Shaping a nanobody against a YoeB family toxin

A cysteine sits on a helix of the target, a small, nonpolar side chain among charged neighbours such as glutamate, arginine and lysine. A short, leucine-rich strand lies nearby. The target is a YoeB family toxin from a type II toxin-antitoxin system of Herbaspirillum, and the binder is a 124-residue nanobody. All structures and binding effects described here are inferred by computation, not observed in experiments.

Target sequence: MKLLLTPGAAEDLDFWQATDRPFAEKICRILRKLKHGQPLPGHQITQLPLNLHGLNAVRVSAEHRIVFERLRDDIIVHQCRFHI

Starting nanobody: QVQLVESGGGLVQAGGSLRLSCAASGRTFSVLEMGWFRQAPGKEREFVAAIWLSDGDTYYADSVKGRFTISRDNAKNTVYLQMNSLKPEDTAVYYCAADEGTIEGGVLSDYNYWGQGTQVTVSS

Computed backbone of the complex, before any changes:
Amino acid sequence: MKLLLTPGAAEDLDFWQATDRPFAEKICRILRKLKHGQPLPGHQITQLPLNLHGLNAVRVSAEHRIVFERLRDDIIVHQCRFHI
Amino acid sequence: QVQLVESGGGLVQAGGSLRLSCAASGRTFSVLEMGWFRQAPGKEREFVAAIWLSDGDTYYADSVKGRFTISRDNAKNTVYLQMNSLKPEDTAVYYCAADEGTIEGGVLSDYNYWGQGTQVTVSS
């Protein structure tokens, strides 16, 4: 299984690495737990509305989400800044 | 660069216990987490356990939950894998790994640094 970041998600992570390294580390921890199928205590996962079919969001903070989808055995991360 | 050296492998009877150690040296300040993987002959390398170094948070593969415990020595750059209730299916080369959270080409990489591995053999 692979975890893949779209260019947009990679730009979001670059933003966090440059502006708030502890938050970037928090995001990386969540991404590895998703990749390994591990629990995410304290991080709510919600399925997004039907018009964003197949997408899920992990709450990182009040203002920020990780948006991802599962495709076969892979995880595609679309965003890790802001919320939808 | 980070160097990882495993120790503590060996031959043990089923139901027995073994403790693996992994000593990290070099530029260890950038390491975010350390973990253990294993590979049996003819199988893919599989995740066993990991520990996040800033707060000590741990996580495990389902196949080892309740039997294995990962821990660290706060005073040393060393992590341990306590393996209890060992089964013949646990027979493998066990690798220590360390991760700086590198993303290359839009892919979250596997762990950046790997040890040479230590053999664990569980006889029936």
């Amino acid at each position: 299984m692979k975890l893949l970041l779209t260019p947009g998600a990679a730009e979001d992570l670059d933003f966090w690495q440059a502006t708030d390294r502890p938050f970037a580390e928090k995001i990386c921890r969540i991404l590895r737990k998703l990749k390994h199928g591990q629990p995410l205590p304290g991080h709510q996962i919600t399925q997004l509305p039907l018009n964003l079919h197949g997408l899920n969001a992990v709450r990182v903070s009040a203002e920020h989400r990780i948006v991802f989808e599962r495709l076969r055995d892979d995880i595609i991360v679309h965003q890790c800044r802001f919320h939808i | 660069q980070v160097q990882l050296v495993e120790s503590g492998g060996g031959l043990v009877q089923a139901g027995g216990s073994l403790r693996l150690s992994c000593a990290a040296s070099g530029r260890t300040f950038s390491v975010l987490e350390m973990g253990w993987f294993r590979q049996a002959p003819g199988k893919e390398r599989e995740f066993v356990a990991a520990i996040w170094l800033s707060d000590g948070d741990t996580y495990y593969a389902d196949s080892v939950k309740g039997r294995f415990t990962i821990s660290r020595d706060n005073a040393k750059n060393t992590v341990y894998l306590q393996m209890n209730s060992l089964k013949p299916e646990d027979t493998a080369v066990y690798y220590c790994a360390a991760d700086e959270g590198t993303i290359e080409g839009g892919v979250l990489s596997d762990y950046n640094y790997w040890g040479q591995g230590t053999q664990v053999t569980v006889s029936s």

Numbering runs sequentially along each chain and follows no antibody scheme. CDR1, CDR2 and CDR3 are the nanobody's variable loops. Each design makes one substitution in the running best, and the substitution is carried forward only where stated. The starting nanobody has no reliably modelled position on the target, so its contacts cannot be assigned.

1. What does D57->I do to the starting nanobody? It trades a CDR2 acid, with no known partner, for a branched hydrocarbon. Result: The design ranks worse. Its placement remains uncertain, so no contact explains the decline.

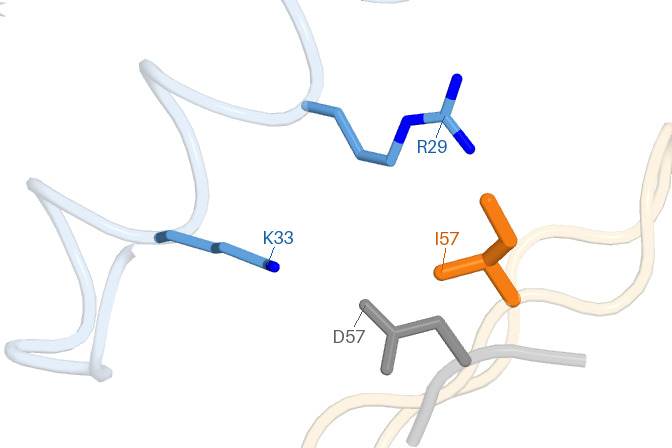
D57->I is shown with target R29 and K33, with the old side chain gray, the new one orange and target residues blue. Dashes in these pictures mark polar contacts in a single prediction; the description keeps to bonds found in a majority of the models.

2. How does D57->M fare, putting a longer, flexible nonpolar side chain in place of the same acid? Result: The substitution is expected to hurt. There is still no dependable pose, but two different nonpolar replacements doing poorly suggests that the aspartate's charge or polarity is useful.

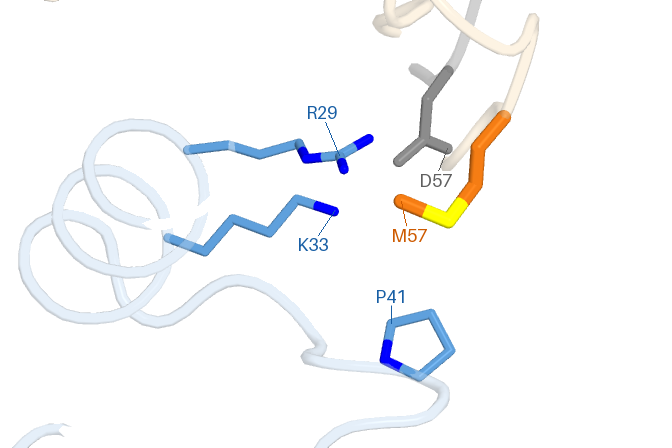
D57->M is shown with target R29, K33 and P41.

3. What follows from Y111->S in CDR3? The tyrosine has no assignable contacts, and serine keeps a hydroxyl while dropping the ring. Result: The change is predicted to be deleterious. With the complex unresolved, it is unclear whether the ring serves the interface or the nanobody's own structure.

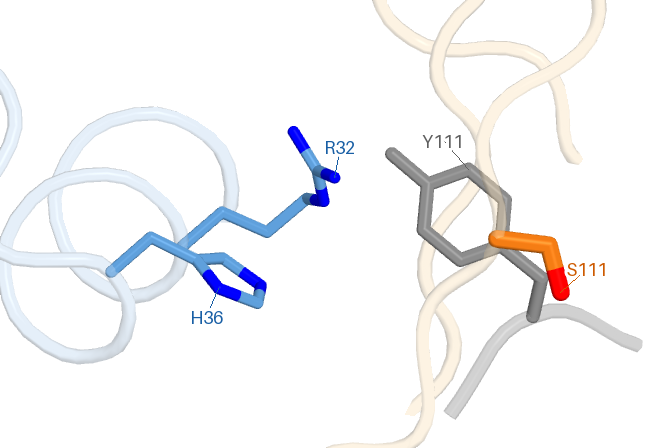
Y111->S is shown with target R32 and H36.

4. What is the effect of Y59->F, which removes the hydroxyl from a CDR2 tyrosine whose partners are unknown? Result: It is predicted to be neutral. The nanobody still finds no settled position, so this says little about the hydroxyl's role in a complex.

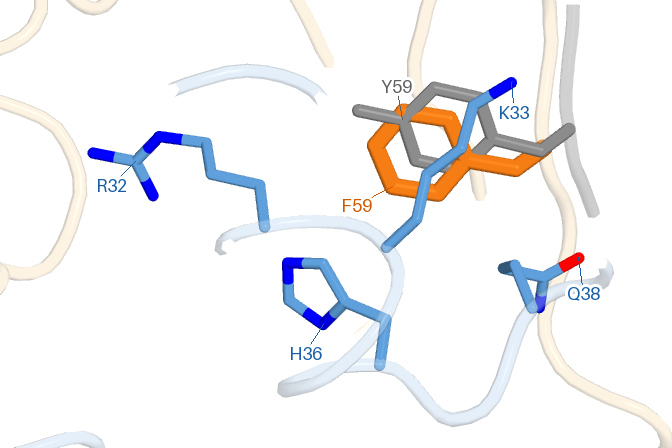
Y59->F is shown with target R32, K33, H36 and Q38.

5. How does L108->W compare with the start? A CDR3 leucine without defined contacts becomes a much larger aromatic residue. Result: The design ranks about the same. No trustworthy pose emerges, and a tie between two unplaced designs does not show that tryptophan fits an interface.

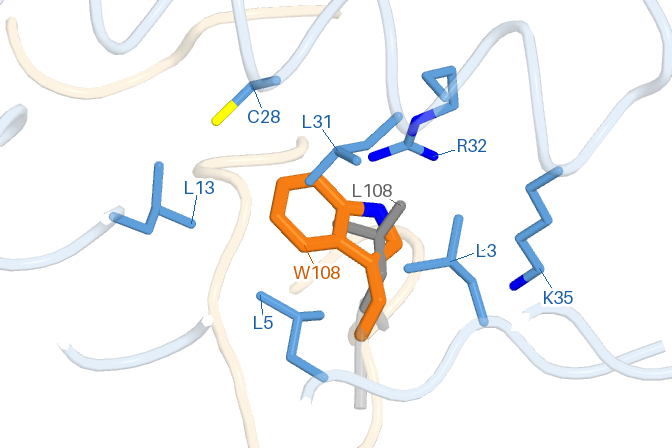
L108->W is shown with target L3, L5, L13, C28, L31, R32 and K35.

6. What happens with G106->F, which gives a bulky ring to a flexible CDR3 glycine of unknown role? Result: The substitution is predicted to be tolerated, with no gain. The binding arrangement stays undefined, and the starting nanobody remains the running best.

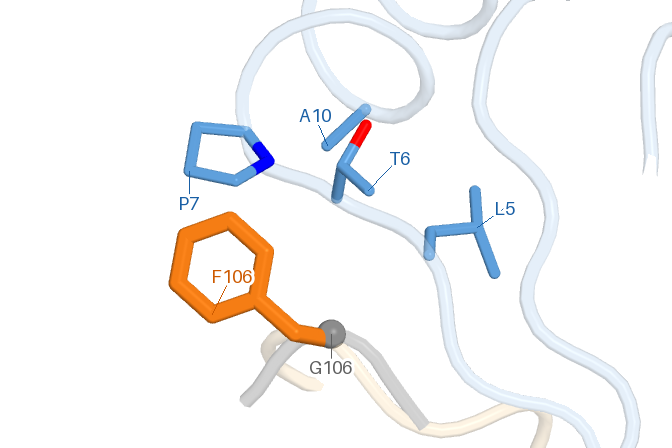
G106->F is shown with target L5, T6, P7 and A10.

7. What does G101->V do? Another CDR3 glycine without assigned contacts receives a small, branched side chain. Result: The modelled interaction gets much stronger, and this design becomes the running best. A defined pose appears, with V101 resting against target C28. Valine plausibly supplies a nonpolar partner for the cysteine, and its branching may also restrict the loop to a suitable shape.

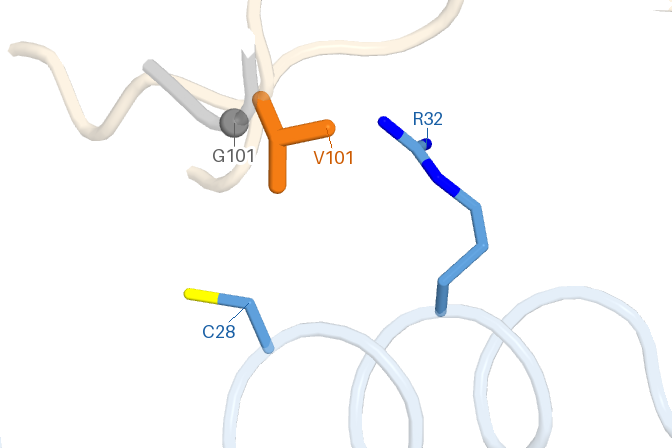
G101->V is shown with target C28 and R32.

8. How does D57->I fare with V101 present? The aspartate now forms a salt bridge with target K33. Result: The change is predicted to be neutral and is not kept. I57 only grazes target R29. Binder E33, S54 and Y59 lose contacts with target R32, R29 and Q38, respectively, and binder D55 comes close to the like-charged target E25. These changes look unfavorable and do not explain the tie.

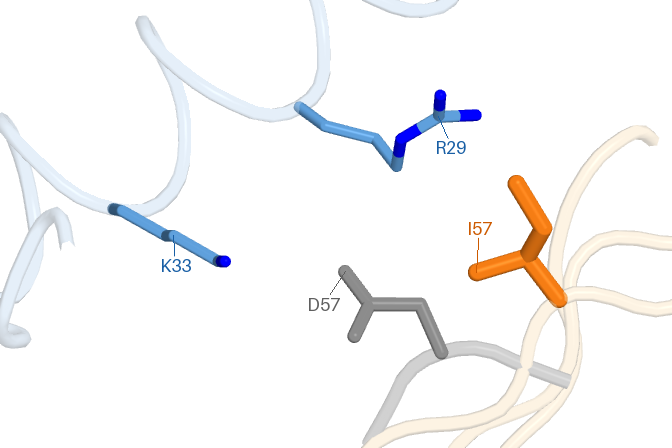
D57->I is shown with target R29 and K33.

9. What follows from D110->S? This CDR3 aspartate forms salt bridges with target R32 and K35, lies against K35 and hydrogen-bonds to target H36. Result: The substitution is predicted to be severely damaging. The model can no longer place the nanobody reliably. Serine can make hydrogen bonds but has no charge to offer this basic cluster, which probably makes the aspartate an anchor.

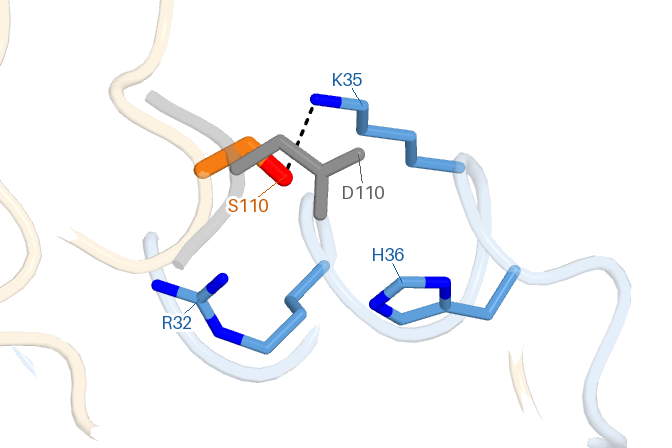
D110->S is shown with target R32, K35 and H36.

10. What is the effect of D99->G, which removes a CDR3 side chain that forms a salt bridge with target R32? Result: The design ranks worse. G99 keeps no steady contact, and binder D110 loses its bridge to R32, its packing with K35 and its hydrogen bond to H36. Binder F47 and Y111 newly pack against target H36 and R32, respectively, apparently without making up the loss. Leaving this position empty seems to unsettle the contacts around the arginine.

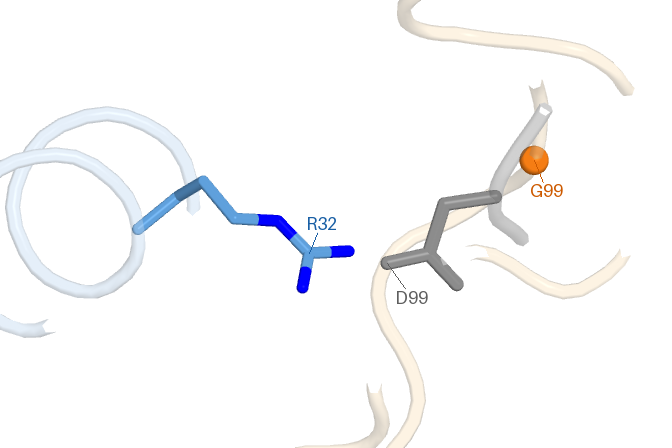
D99->G is shown with target R32.

11. How does S109->N fare? This CDR3 serine is linked to target R32 by a hydrogen bond involving the backbone. Result: The modelled interaction gets weaker. N109 has no persistent partner, and binder S54 loses its hydrogen bond to target R29. A side-chain change can disturb a backbone bond by shifting the loop, which may be what the larger asparagine does.

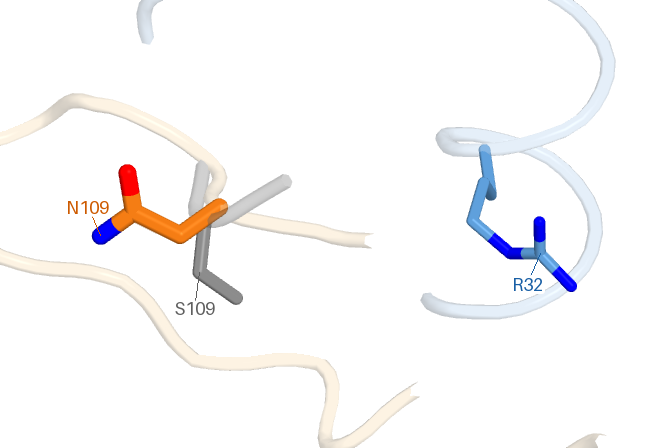
S109->N is shown with target R32.

12. What does D110->Y do, placing an aromatic ring where the acid engages target R32, K35 and H36? Result: It is expected to hurt greatly, and the defined pose disappears. Tyrosine can lie against basic side chains, yet here it serves no better than serine. A small and a large neutral replacement both fail, pointing to negative charge as the likely requirement.

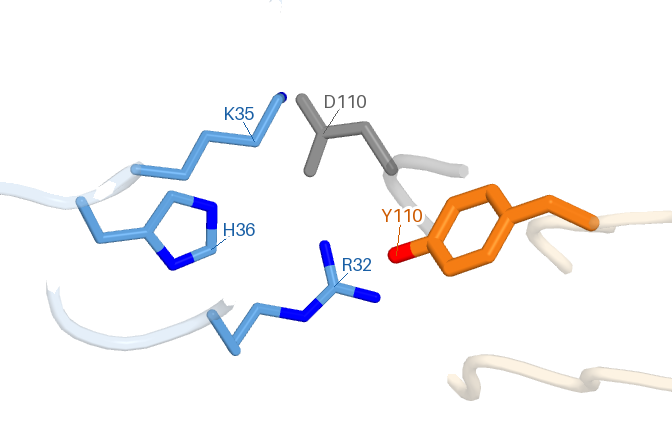
D110->Y, laid onto the earlier design's pose, is shown with target R32, K35 and H36.

13. What happens with Y59->H? The CDR2 tyrosine lies against target K33 and Q38, and histidine offers a smaller, more polar ring. Result: The substitution is predicted to be tolerated but is not carried forward. H59 retains only the Q38 contact. Binder L32 gains packing with target E25, while binder W52 and E33 lose packing with target E25 and R32, respectively. Together with the phenylalanine tie, this suggests some freedom in the choice of ring.

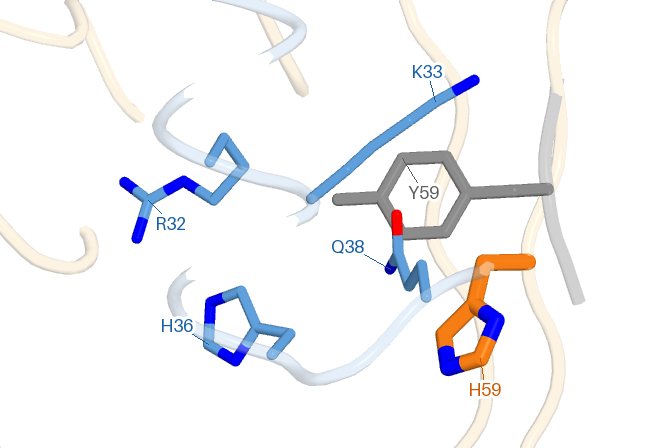
Y59->H is shown with target R32, K33, H36 and Q38.

14. How does L108->Y compare with the running best? The leucine's backbone hydrogen-bonds to that of target L3, and its side chain nestles against target L3 and L31. Result: The design ranks far worse and has no dependable pose. A rigid ring may fit poorly between these leucines and pull the backbones apart. Tryptophan's earlier tie is compatible with this, since that design had no defined pose to lose.

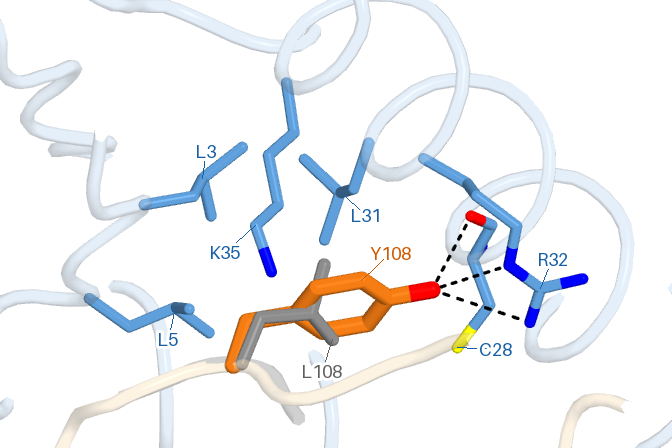
L108->Y is shown with target L3, L5, C28, L31, R32 and K35.

15. What follows from D99->F, which swaps the acid paired with target R32 for an aromatic ring? Result: The change is predicted to be beneficial and joins V101 in the running best. F99 lies against R32, and binder D57 gains packing with target R29. The gain comes even though binder E33 stops packing against R32 and binder S54 and S109 lose hydrogen bonds to R29 and R32, respectively. Arginine offers a flat charged group and a hydrocarbon stem, both of which suit a ring. Given glycine's poor showing, position 99 seems to need a side chain that engages R32, though not necessarily an acid.

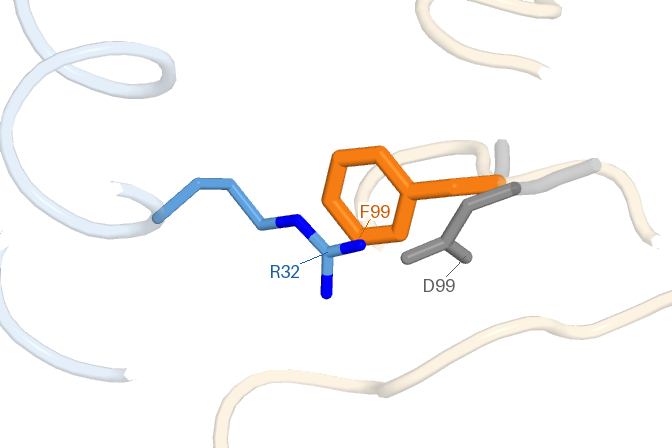
D99->F is shown with target R32.

16. How does D57->I fare with both F99 and V101 present? The aspartate now packs against target R29 and forms salt bridges with R29 and K33. Result: The modelled interaction gets weaker. I57 merely brushes R29, and binder Y59 loses target Q38, although binder W52 gains packing with target R32. The aspartate is more engaged here than when this substitution tied, which may explain why removing it now carries a cost.

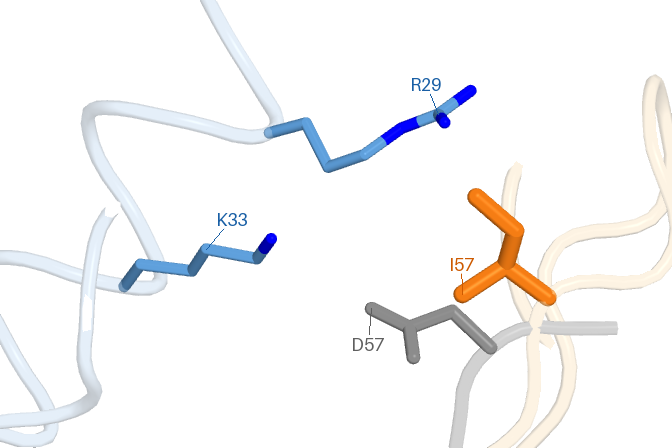
D57->I is shown with target R29 and K33.

17. What is the effect of Y111->F, removing the hydroxyl from a tyrosine that makes only glancing contact with target R32? Result: It is predicted to be strongly deleterious. F111 has no steady target contact. Binder E33 loses its salt bridge to R32, W52 its hydrogen bond to target E25, and D57 its packing with target R29. Binder L32 now meets target C28, and binder S54 meets target P22 and E25. The tyrosine's own contact is too slight to explain this. Since serine also did poorly, ring and hydroxyl together may support the loop's shape.

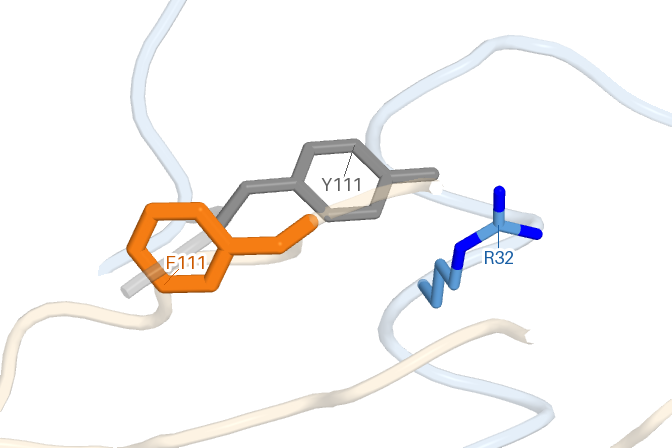
Y111->F is shown with target R32.

18. What does L32->G do in CDR1, where the binder's leucine lies against target E25? Result: The design ranks far worse, and its position on the target becomes uncertain. Leucine can cover the hydrocarbon part of a glutamate, which glycine cannot. So large an effect suggests that the leucine may also steady the nanobody's loops.

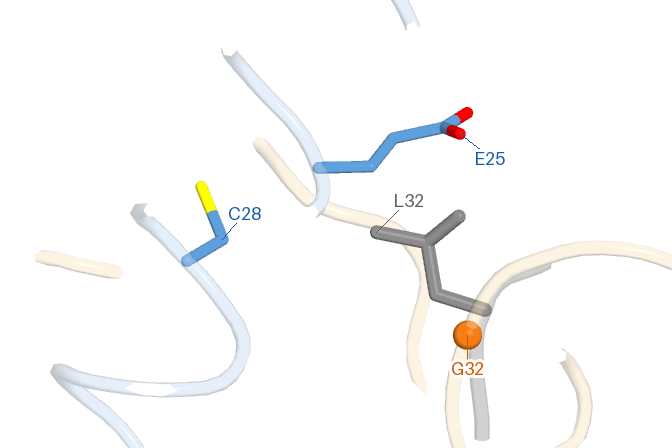
L32->G is shown with target E25 and C28.

19. What happens with V101->I, which adds a carbon to the side chain resting on target C28? Result: The substitution is predicted to be advantageous and is kept. I101 reaches target E25 as well as C28. Binder I103 gains packing with target L13, and binder L108 with C28, while binder W52 and S54 lose their hydrogen bonds to E25 and W52 its packing there. Fuller nonpolar packing around the cysteine appears to outweigh those losses.

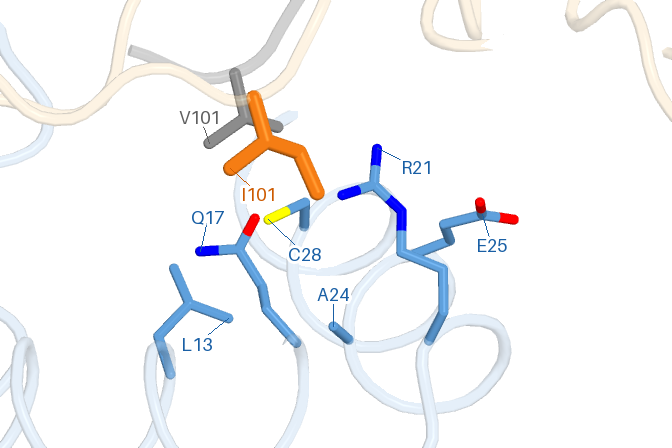
V101->I is shown with target L13, Q17, R21, A24, E25 and C28.

The overall best is design 19, which differs from the start by D99->F and G101->I. It ranks far better than the starting nanobody, and its predicted interface carries moderate confidence.

Final nanobody: QVQLVESGGGLVQAGGSLRLSCAASGRTFSVLEMGWFRQAPGKEREFVAAIWLSDGDTYYADSVKGRFTISRDNAKNTVYLQMNSLKPEDTAVYYCAAFEITIEGGVLSDYNYWGQGTQVTVSS

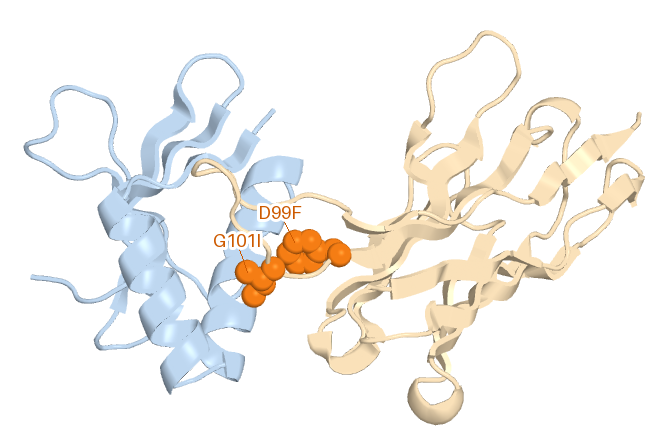
The whole final complex is shown with the target pale blue, the binder pale orange and the side chains that differ from the start as orange spheres.

Against this target, the predictions favor a CDR3 that covers the nonpolar surface around C28. Binder position 101 does best with a branched aliphatic side chain, isoleucine ahead of valine and valine far ahead of glycine. Binder I103 meets target L5 and L13, and binder L108 meets target L3, C28 and L31. The backbones of binder G106 and L108 hydrogen-bond to those of target L5 and L3, tying the loop to the strand.

For the basic face of the helix, the predictions favor acids together with aromatic rings. Binder D110 pairs with target R32 and K35, while binder E33 pairs with R32 and F99 lies against it. Binder D57 pairs with target R29 and K33, and binder D55 and W52 also engage R29, though neither was varied. Binder Y59, against target K33 and Q38, appears more forgiving.

The changes to avoid, by these predictions, are neutral residues at binder position 110, tyrosine at 108, glycine at 32 or 99, and asparagine at 109. Nonpolar residues at 57 bring no gain and usually a cost, and Y111 is best retained despite its scant contact with the target.